The target was a glucosamine/galactosamine-6-phosphate isomerase domain-containing protein from Thiopseudomonas alkaliphila, and the binder was a 126-residue nanobody.

Target sequence: MSQVNWQIFTERDACSKALAQALAKQLQAPGLVFLPGGSTPKLMLTQLAQQPTVDWSQVVVSATDERWVAADAESSNFALLSQALPAAQHLDPRQQQSTPEQAVVCWQRAISQQLPSRATVLGMGEDGHFASLFPGMPNLDLVLNSQLPVAGVVATAPSEPKVRLSLNLTAYYQTNWLAVLIFGESKKAILEQALAGNQQLPISHFIQQSPLPITIYWAP

Starting nanobody: EVQLVESGGGLVQPGGSLRLSCAASGRDSSVELMAWFRQAPGQEREFVAGISVENGGTLYADSVRGRFTNSRDNSKNTLYLQMNSLRAEDTAVYYCAALERFAISGDKISGGGDYWGQGTLVTVSS

In silico complex, binder last:
């Protein structure tokens, strides 16, 4: 059983600040960091940008996953992260490619020379997905197989924008430090189902196979 | 550079078995996956089975899981595909491939910067 350490807070601001401070410690050397998009990490990213000990010129930020939309679109994770951490270098998963399949191959190549990352931070959906590895997607058993080498993944999400760029489970494990950020009782309950062994949830496979401890940051 | 030569194809009855071999020569340290693909007449080439070069981990398409076994003999630099419980729908030309990078997109697995053999025909027919 992989080691899971909960960091539980009564307020989202405190949770976000604690994760930002922990990340700042991981970013004391040059390297790559994987960060999630969406609304959940916004407070954390604000706190992270304010950490005075991080030399952002030596940090490369990649989203954990991305929507196949224009890089400056509202739904782009690259856009969100670039705006939140403007002093860092940012790696765009699209890689200026014309198809999502070409993009994830090029993205995988670009990050491979920088693995292991300094840290990987993941979110989790209400269906237990992480990154863009959704329940019921084709070849889910392959993308969640930790014995597979690092690979690019093109997924179809249940909601718009449908086309998603992701990496496989192996890529997220090649890191020095691994954290999950979730808010709310419903997501806590989903993660508890995963810990109890519900194999229908993609996050359950991530927890079960993890080669290193997972720190979960949670607040209601 | 890698050169791949398949052998072991042939005619077999449904329920039968065949063992395919792929002799690899040459070297490219960027190869990450050794794999078998197959192509039936009028169909696109599809992934069958693979072995990770780094750690020996195996993976299989759903259509062959439990029936086919992929293995590698590093001393002979040879990849094997043991095919059991063969069905008519397994009829195809089988290709050995060495892939540098690959993407998983829906039902498909595709490679970039890859080497391919010329194929060996497997026919499953009564």

The site on the target spanned a helical stretch from Glu101 to Arg109, loops and a short helix from Pro138 to Val150, and a strand from Ala151 to Val154. Numbering is sequential along each chain and follows no antibody scheme. All structures and outcomes here were predicted by computation, and none was checked by experiment. Each variant was made from, and compared with, the best design so far, called the incumbent.

## Variant 1: Ile104Val

Binder Ile104, in CDR3, lay against target Asn139 and Val143 and formed backbone hydrogen bonds with Gly152 and Val154. Ile104Val improved predicted binding and was kept.

Valine preserved those contacts. Binder Phe102 and Ile109 now reached target Leu142, although Phe102 lost its backbone bond to Gly152. The shorter branched side chain may have let its neighbors settle closer.

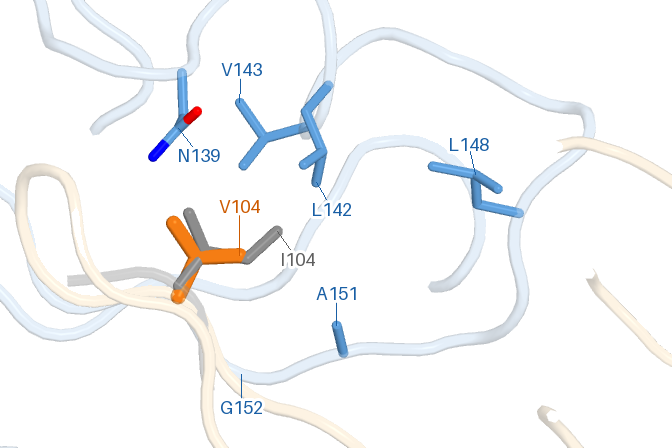
Ile104Val near target Asn139, Leu142, Val143 and Gly152, with the old side chain gray, the new one orange and target residues blue. Only one of the repeated predictions is pictured each time, with dashes for its possible hydrogen bonds; some don't hold up in repeat predictions, and the text doesn't count them.

## Variant 2: Asn55Gly and Arg101Leu

In CDR2, Asn55 rested on target Gln147. In CDR3, Arg101 hydrogen-bonded to target Gln108 and lay against the like-charged Arg109. With Asn55Gly and Arg101Leu in place, the target was predicted to be engaged better, and both were carried forward.

Gly55 only grazed Gln147, while Leu101 packed against target Val105 and Gln108. Relief of charge repulsion was a plausible reason, but the two mutations were not separated.

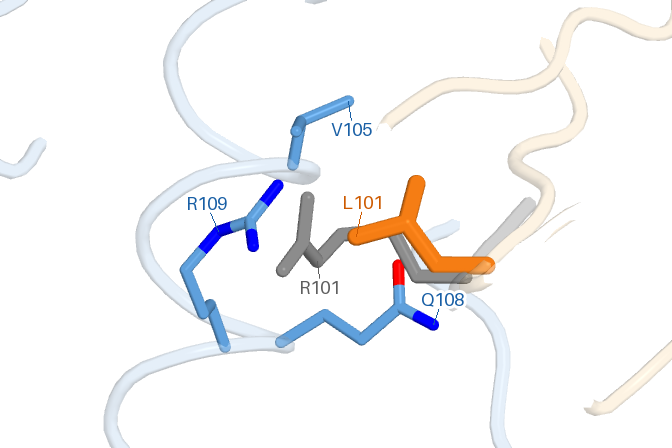
Arg101Leu beside target Val105, Gln108 and Arg109.

## Variant 3: Val104Met and Asp107Ala

Binder Val104 contacted target Asn139 and Val143, while Asp107, also in CDR3, brushed Pro138 and Asn139. Against the incumbent, Val104Met with Asp107Ala was computed to be far worse, and the pair was dropped.

Met104 kept the backbone pairing but traded Asn139 for Leu142, and the Ala107 backbone bonded to Asn139. Binder Leu33, Leu101 and Phe102 lost contact with target Pro149, Val105 and Leu148, respectively. The longer methionine may have displaced the loop, though alanine could have contributed.

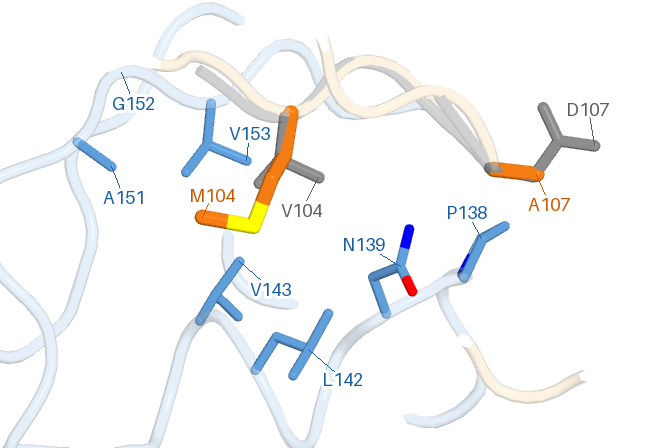
Val104Met and Asp107Ala near target Pro138, Asn139, Leu142 and Val143.

## Variant 4: Phe102Val

Phe102, in CDR3, covered target Leu148, Pro149 and Ala151. In a word, the prediction for Phe102Val was worse, so phenylalanine stayed.

Valine retained only Ala151 of these, though its backbone bonded to Gly152. Elsewhere, binder Leu101 left target Val105, and binder Asp62 approached the like-charged Asp141. Valine was probably too small to cover this nonpolar patch.

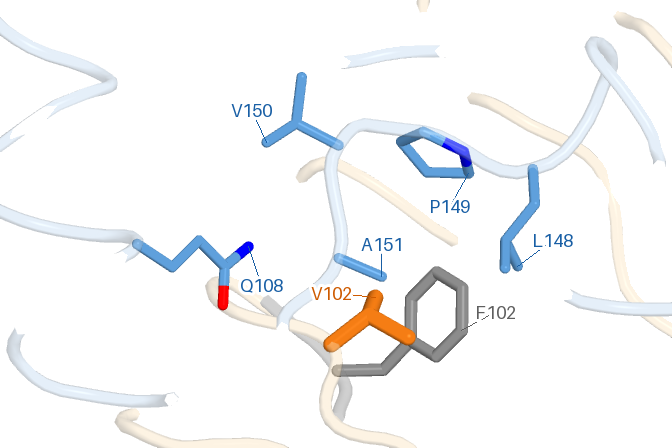
Phe102Val beside target Leu148, Pro149 and Ala151.

## Variant 5: Glu54Gln and Ser105Gly

Glu54, in CDR2, made only glancing contact with target Gln147. Ser105, in CDR3, hydrogen-bonded to target Glu101 and sat against Val154. Together, Glu54Gln and Ser105Gly appeared to impair modelled binding severely, and neither was kept.

Gln54 remained peripheral, whereas Gly105 lost the hydrogen bond and most of the packing. Removing the hydroxyl and loosening the loop seemed the likelier cause, but neither mutation was tried alone.

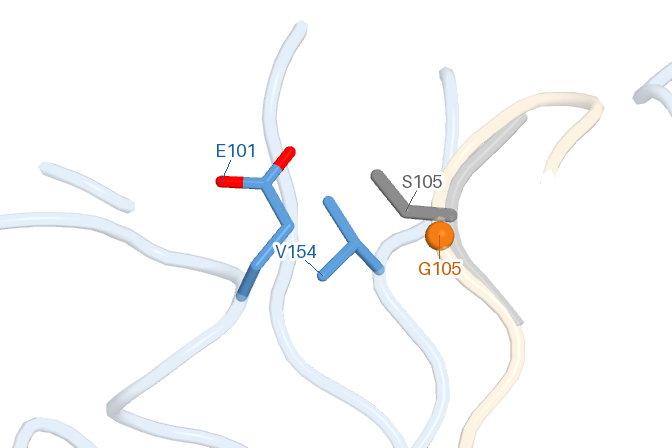
Ser105Gly beside target Glu101 and Val154.

## Variant 6: Ala103Thr

Ala103, in CDR3, scarcely reached target Val104, Val105 and Gly152. Predicted affinity went up with Ala103Thr, which became the incumbent.

Threonine packed against target Val104 and Gly152, and the backbone of binder Asp107 gained a bond to Asn139. A slightly larger, branched residue probably filled spare room, and its preference for an extended backbone may have suited the pairing with the target strand.

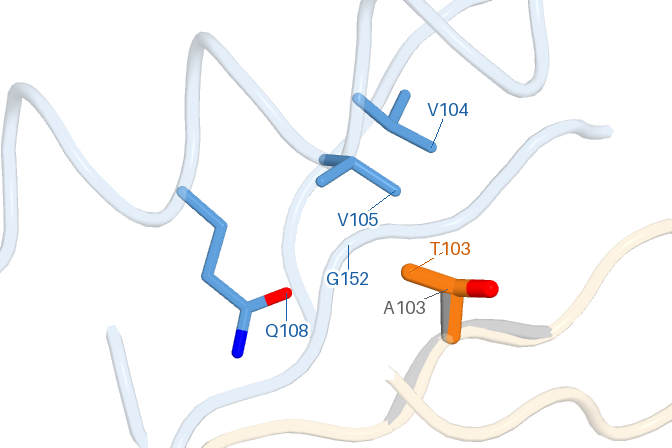
Ala103Thr near target Val104, Val105 and Gly152.

## Variant 7: Gly57Tyr and Leu59Arg

In CDR2, Gly57 skirted target Gln147 and Leu148, and Leu59 lay on Leu142 and Leu148. Gly57Tyr with Leu59Arg greatly worsened predicted binding and was discarded.

Tyr57 packed against target Leu142, Asn145 and Leu148. Arg59 kept Leu142, bonded to Asn139 and formed a salt bridge with Asp141. However, binder Ser52 lost its hydrogen bond to the Gln147 backbone, and the salt bridges from binder Arg65 to Asp141 and binder Glu100 to Arg109 broke. The larger residues may have made their contacts by shifting the rest of the interface.

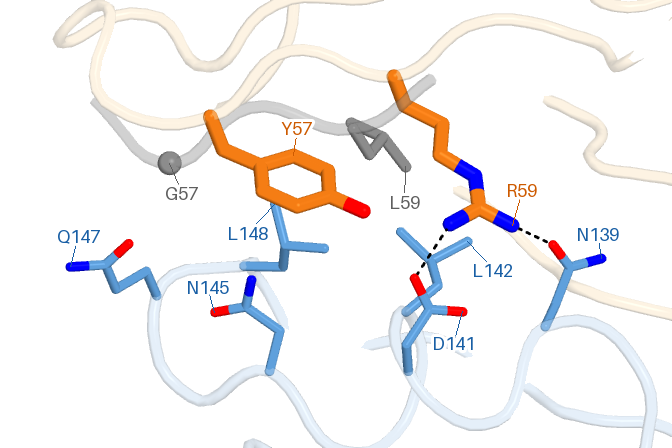
Gly57Tyr and Leu59Arg near target Asn139, Asp141, Leu142, Asn145 and Leu148.

## Variant 8: Phe102Tyr

Binder Phe102 still sat on target Leu148, Pro149 and Ala151. With Phe102Tyr in place, the target was predicted to be engaged about as well as before, and the incumbent stood.

Tyrosine kept Pro149 and Ala151 and bonded to the Pro149 backbone, but gave up Leu148. Binder Ser52 exchanged its bond to Gln147 for contact with Pro149. Gains and losses seemed to cancel, and the contrast with valine suggested that the ring mattered.

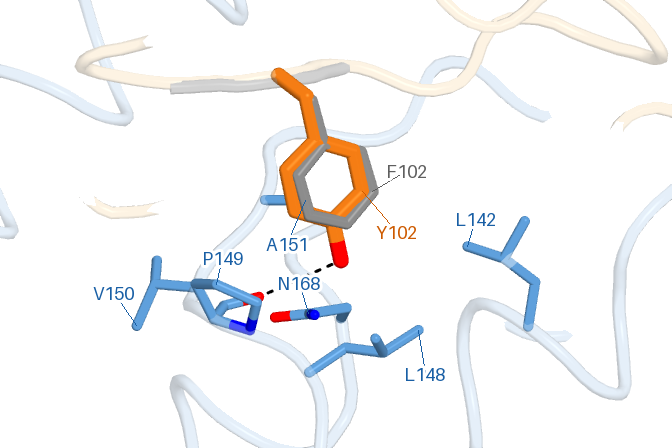
Phe102Tyr beside target Leu148, Pro149 and Ala151.

## Variant 9: Gly57Phe

Binder Gly57 lay at the edge of target Gln147 and Leu148. Relative to the incumbent, Gly57Phe was computed to be worse and was not kept.

The ring rested on Gln147, but binder Leu33, Ser52 and Arg65 lost their interactions with Pro149, Gln147 and Asp141, respectively. The last two losses had also accompanied tyrosine here, suggesting that an aromatic ring disturbed how CDR2 sat.

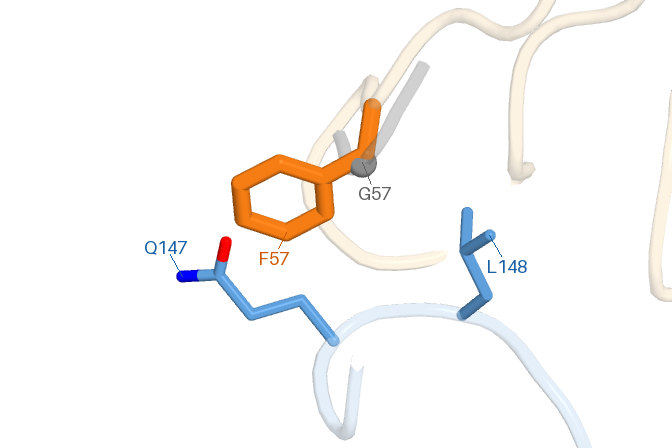
Gly57Phe beside target Gln147 and Leu148.

## Variant 10: Leu101Tyr and Asp107His

In the incumbent, Leu101 lay against target Arg109, and Asp107 bonded to Asn139 through its backbone. The one-word prediction for Leu101Tyr with Asp107His was better, and both were adopted.

Tyr101 spanned target Val105 and Arg109. His107 kept the backbone bond and added packing on Pro138, while binder Ser52 gained contact with Leu148. Rings can lie well against both arginine and proline, so either mutation could have helped.

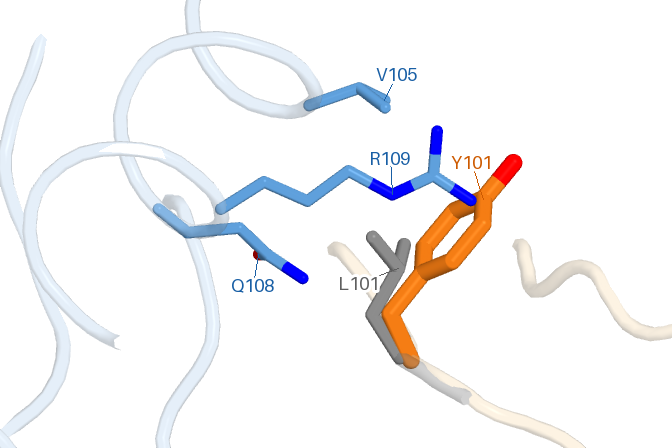
Leu101Tyr beside target Val105, Gln108 and Arg109.

## Variant 11: Ser52Asn

Ser52, in CDR2, bonded to the backbone of target Gln147 and touched Leu148. Ser52Asn appeared to have little effect on modelled binding, so serine remained.

Asparagine kept the hydrogen bond and moved its packing to Pro149, and the backbone of binder Phe102 gained a bond to Gln108. Either small polar residue seemed able to serve here.

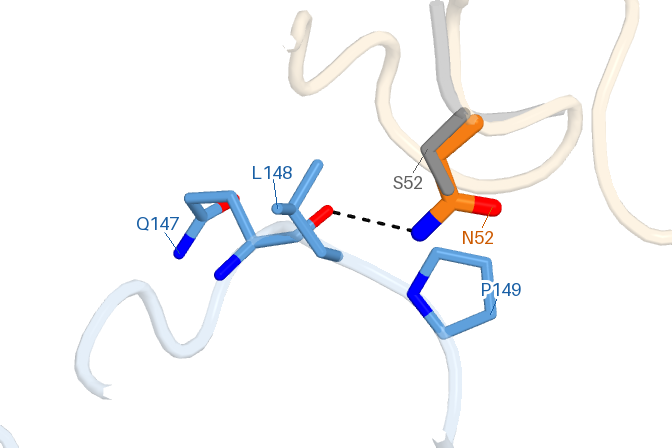
Ser52Asn beside target Gln147, Leu148 and Pro149.

## Variant 12: Ser52Phe and Thr58Tyr

Binder Ser52 held its bond to target Gln147, while Thr58, also in CDR2, lightly touched Asn145 and Leu148. Predicted affinity fell sharply with Ser52Phe and Thr58Tyr, and both were dropped.

Phe52 packed against Leu148 and Pro149 but could not make the hydrogen bond, and Tyr58 found no stable partner. Binder Leu33 and Arg65 again lost Pro149 and Asp141. Added bulk in CDR2 may have been responsible, though the share of each mutation was unknown.

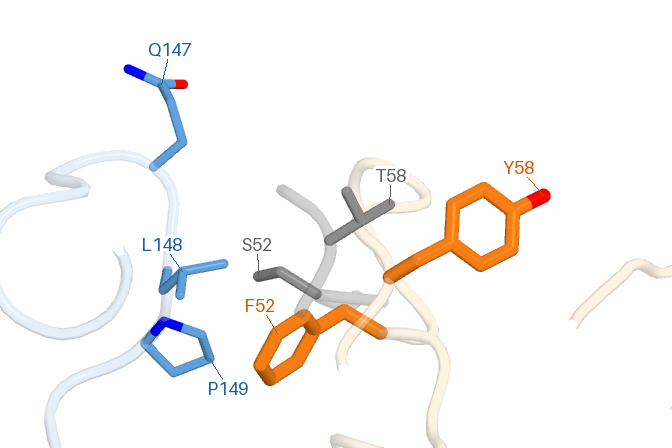
Ser52Phe and Thr58Tyr near target Gln147, Leu148 and Pro149.

## Variant 13: Tyr101Arg

Binder Tyr101 lay across target Val105 and Arg109. Tyr101Arg, which restored the starting residue, worsened predicted binding and was rejected.

Arginine contacted Gln108 instead and placed its positive charge near Arg109. Lost packing and repulsion probably both counted against it.

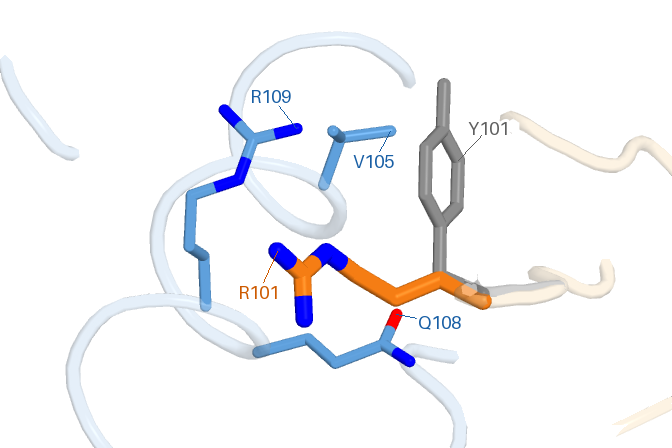
Tyr101Arg beside target Val105, Gln108 and Arg109.

## Variant 14: Tyr101Glu

The same binder tyrosine, resting on target Val105 and Arg109, was next replaced by an acid. With Tyr101Glu in place, the target was predicted to be engaged less well, and tyrosine stayed.

The new glutamate formed a salt bridge with Arg109, but binder Glu100 lost its own. The tyrosine's packing also disappeared, as did the contact of binder Ser52 with Leu148. Since both charges fared worse than tyrosine, packing seemed to matter more here than charge pairing.

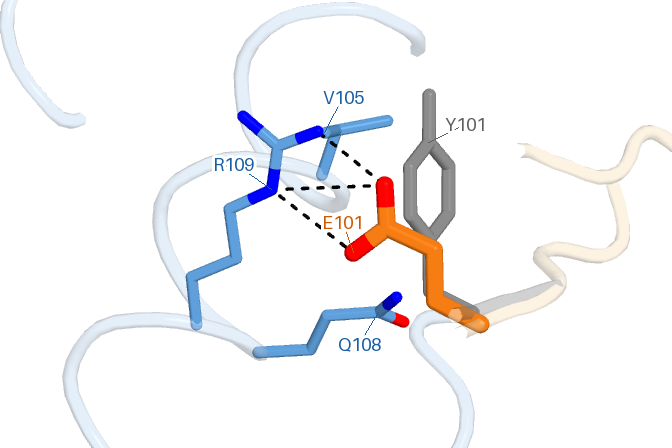
Tyr101Glu beside target Val105, Gln108 and Arg109.

## The final design and what the target favored

Variant 10 was the best overall, carrying Asn55Gly, Arg101Tyr, Ala103Thr, Ile104Val and Asp107His relative to the start. It was predicted to bind far better than the starting nanobody, with a confidently modelled interface.

Final nanobody: EVQLVESGGGLVQPGGSLRLSCAASGRDSSVELMAWFRQAPGQEREFVAGISVEGGGTLYADSVRGRFTNSRDNSKNTLYLQMNSLRAEDTAVYYCAALEYFTVSGHKISGGGDYWGQGTLVTVSS

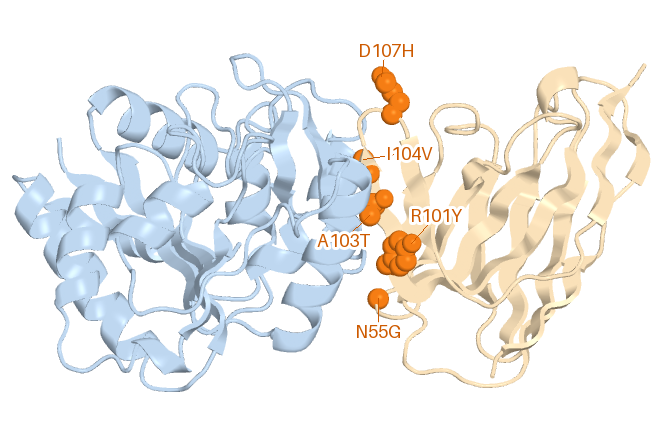
The whole final complex, with the target pale blue, the binder pale orange and the side chains that differ from the start as orange spheres.

The predictions favored an interface carried by CDR3, with its backbone paired to target Gly152 and Val154. The preferred binder residues were an uncharged ring at 101 across target Val105 and Arg109, an aromatic at 102 over Pro149 and Ala151, and compact branched side chains at 103 and 104. The best design also had a serine at 105 bonded to target Glu101 and a histidine at 107 against Pro138, though neither position was varied alone.

Around this core, the predictions favored a small polar residue at binder position 52, glycine at 57, and keeping Leu59 on target Leu142 and Leu148. Salt bridges from binder Arg65 to target Asp141 and binder Glu100 to target Arg109 completed the interface. The changes to avoid, by these predictions, were either charge at 101, a small residue at 102, added bulk in CDR2 and, on the weaker evidence of paired mutations, methionine at 104 or glycine at 105.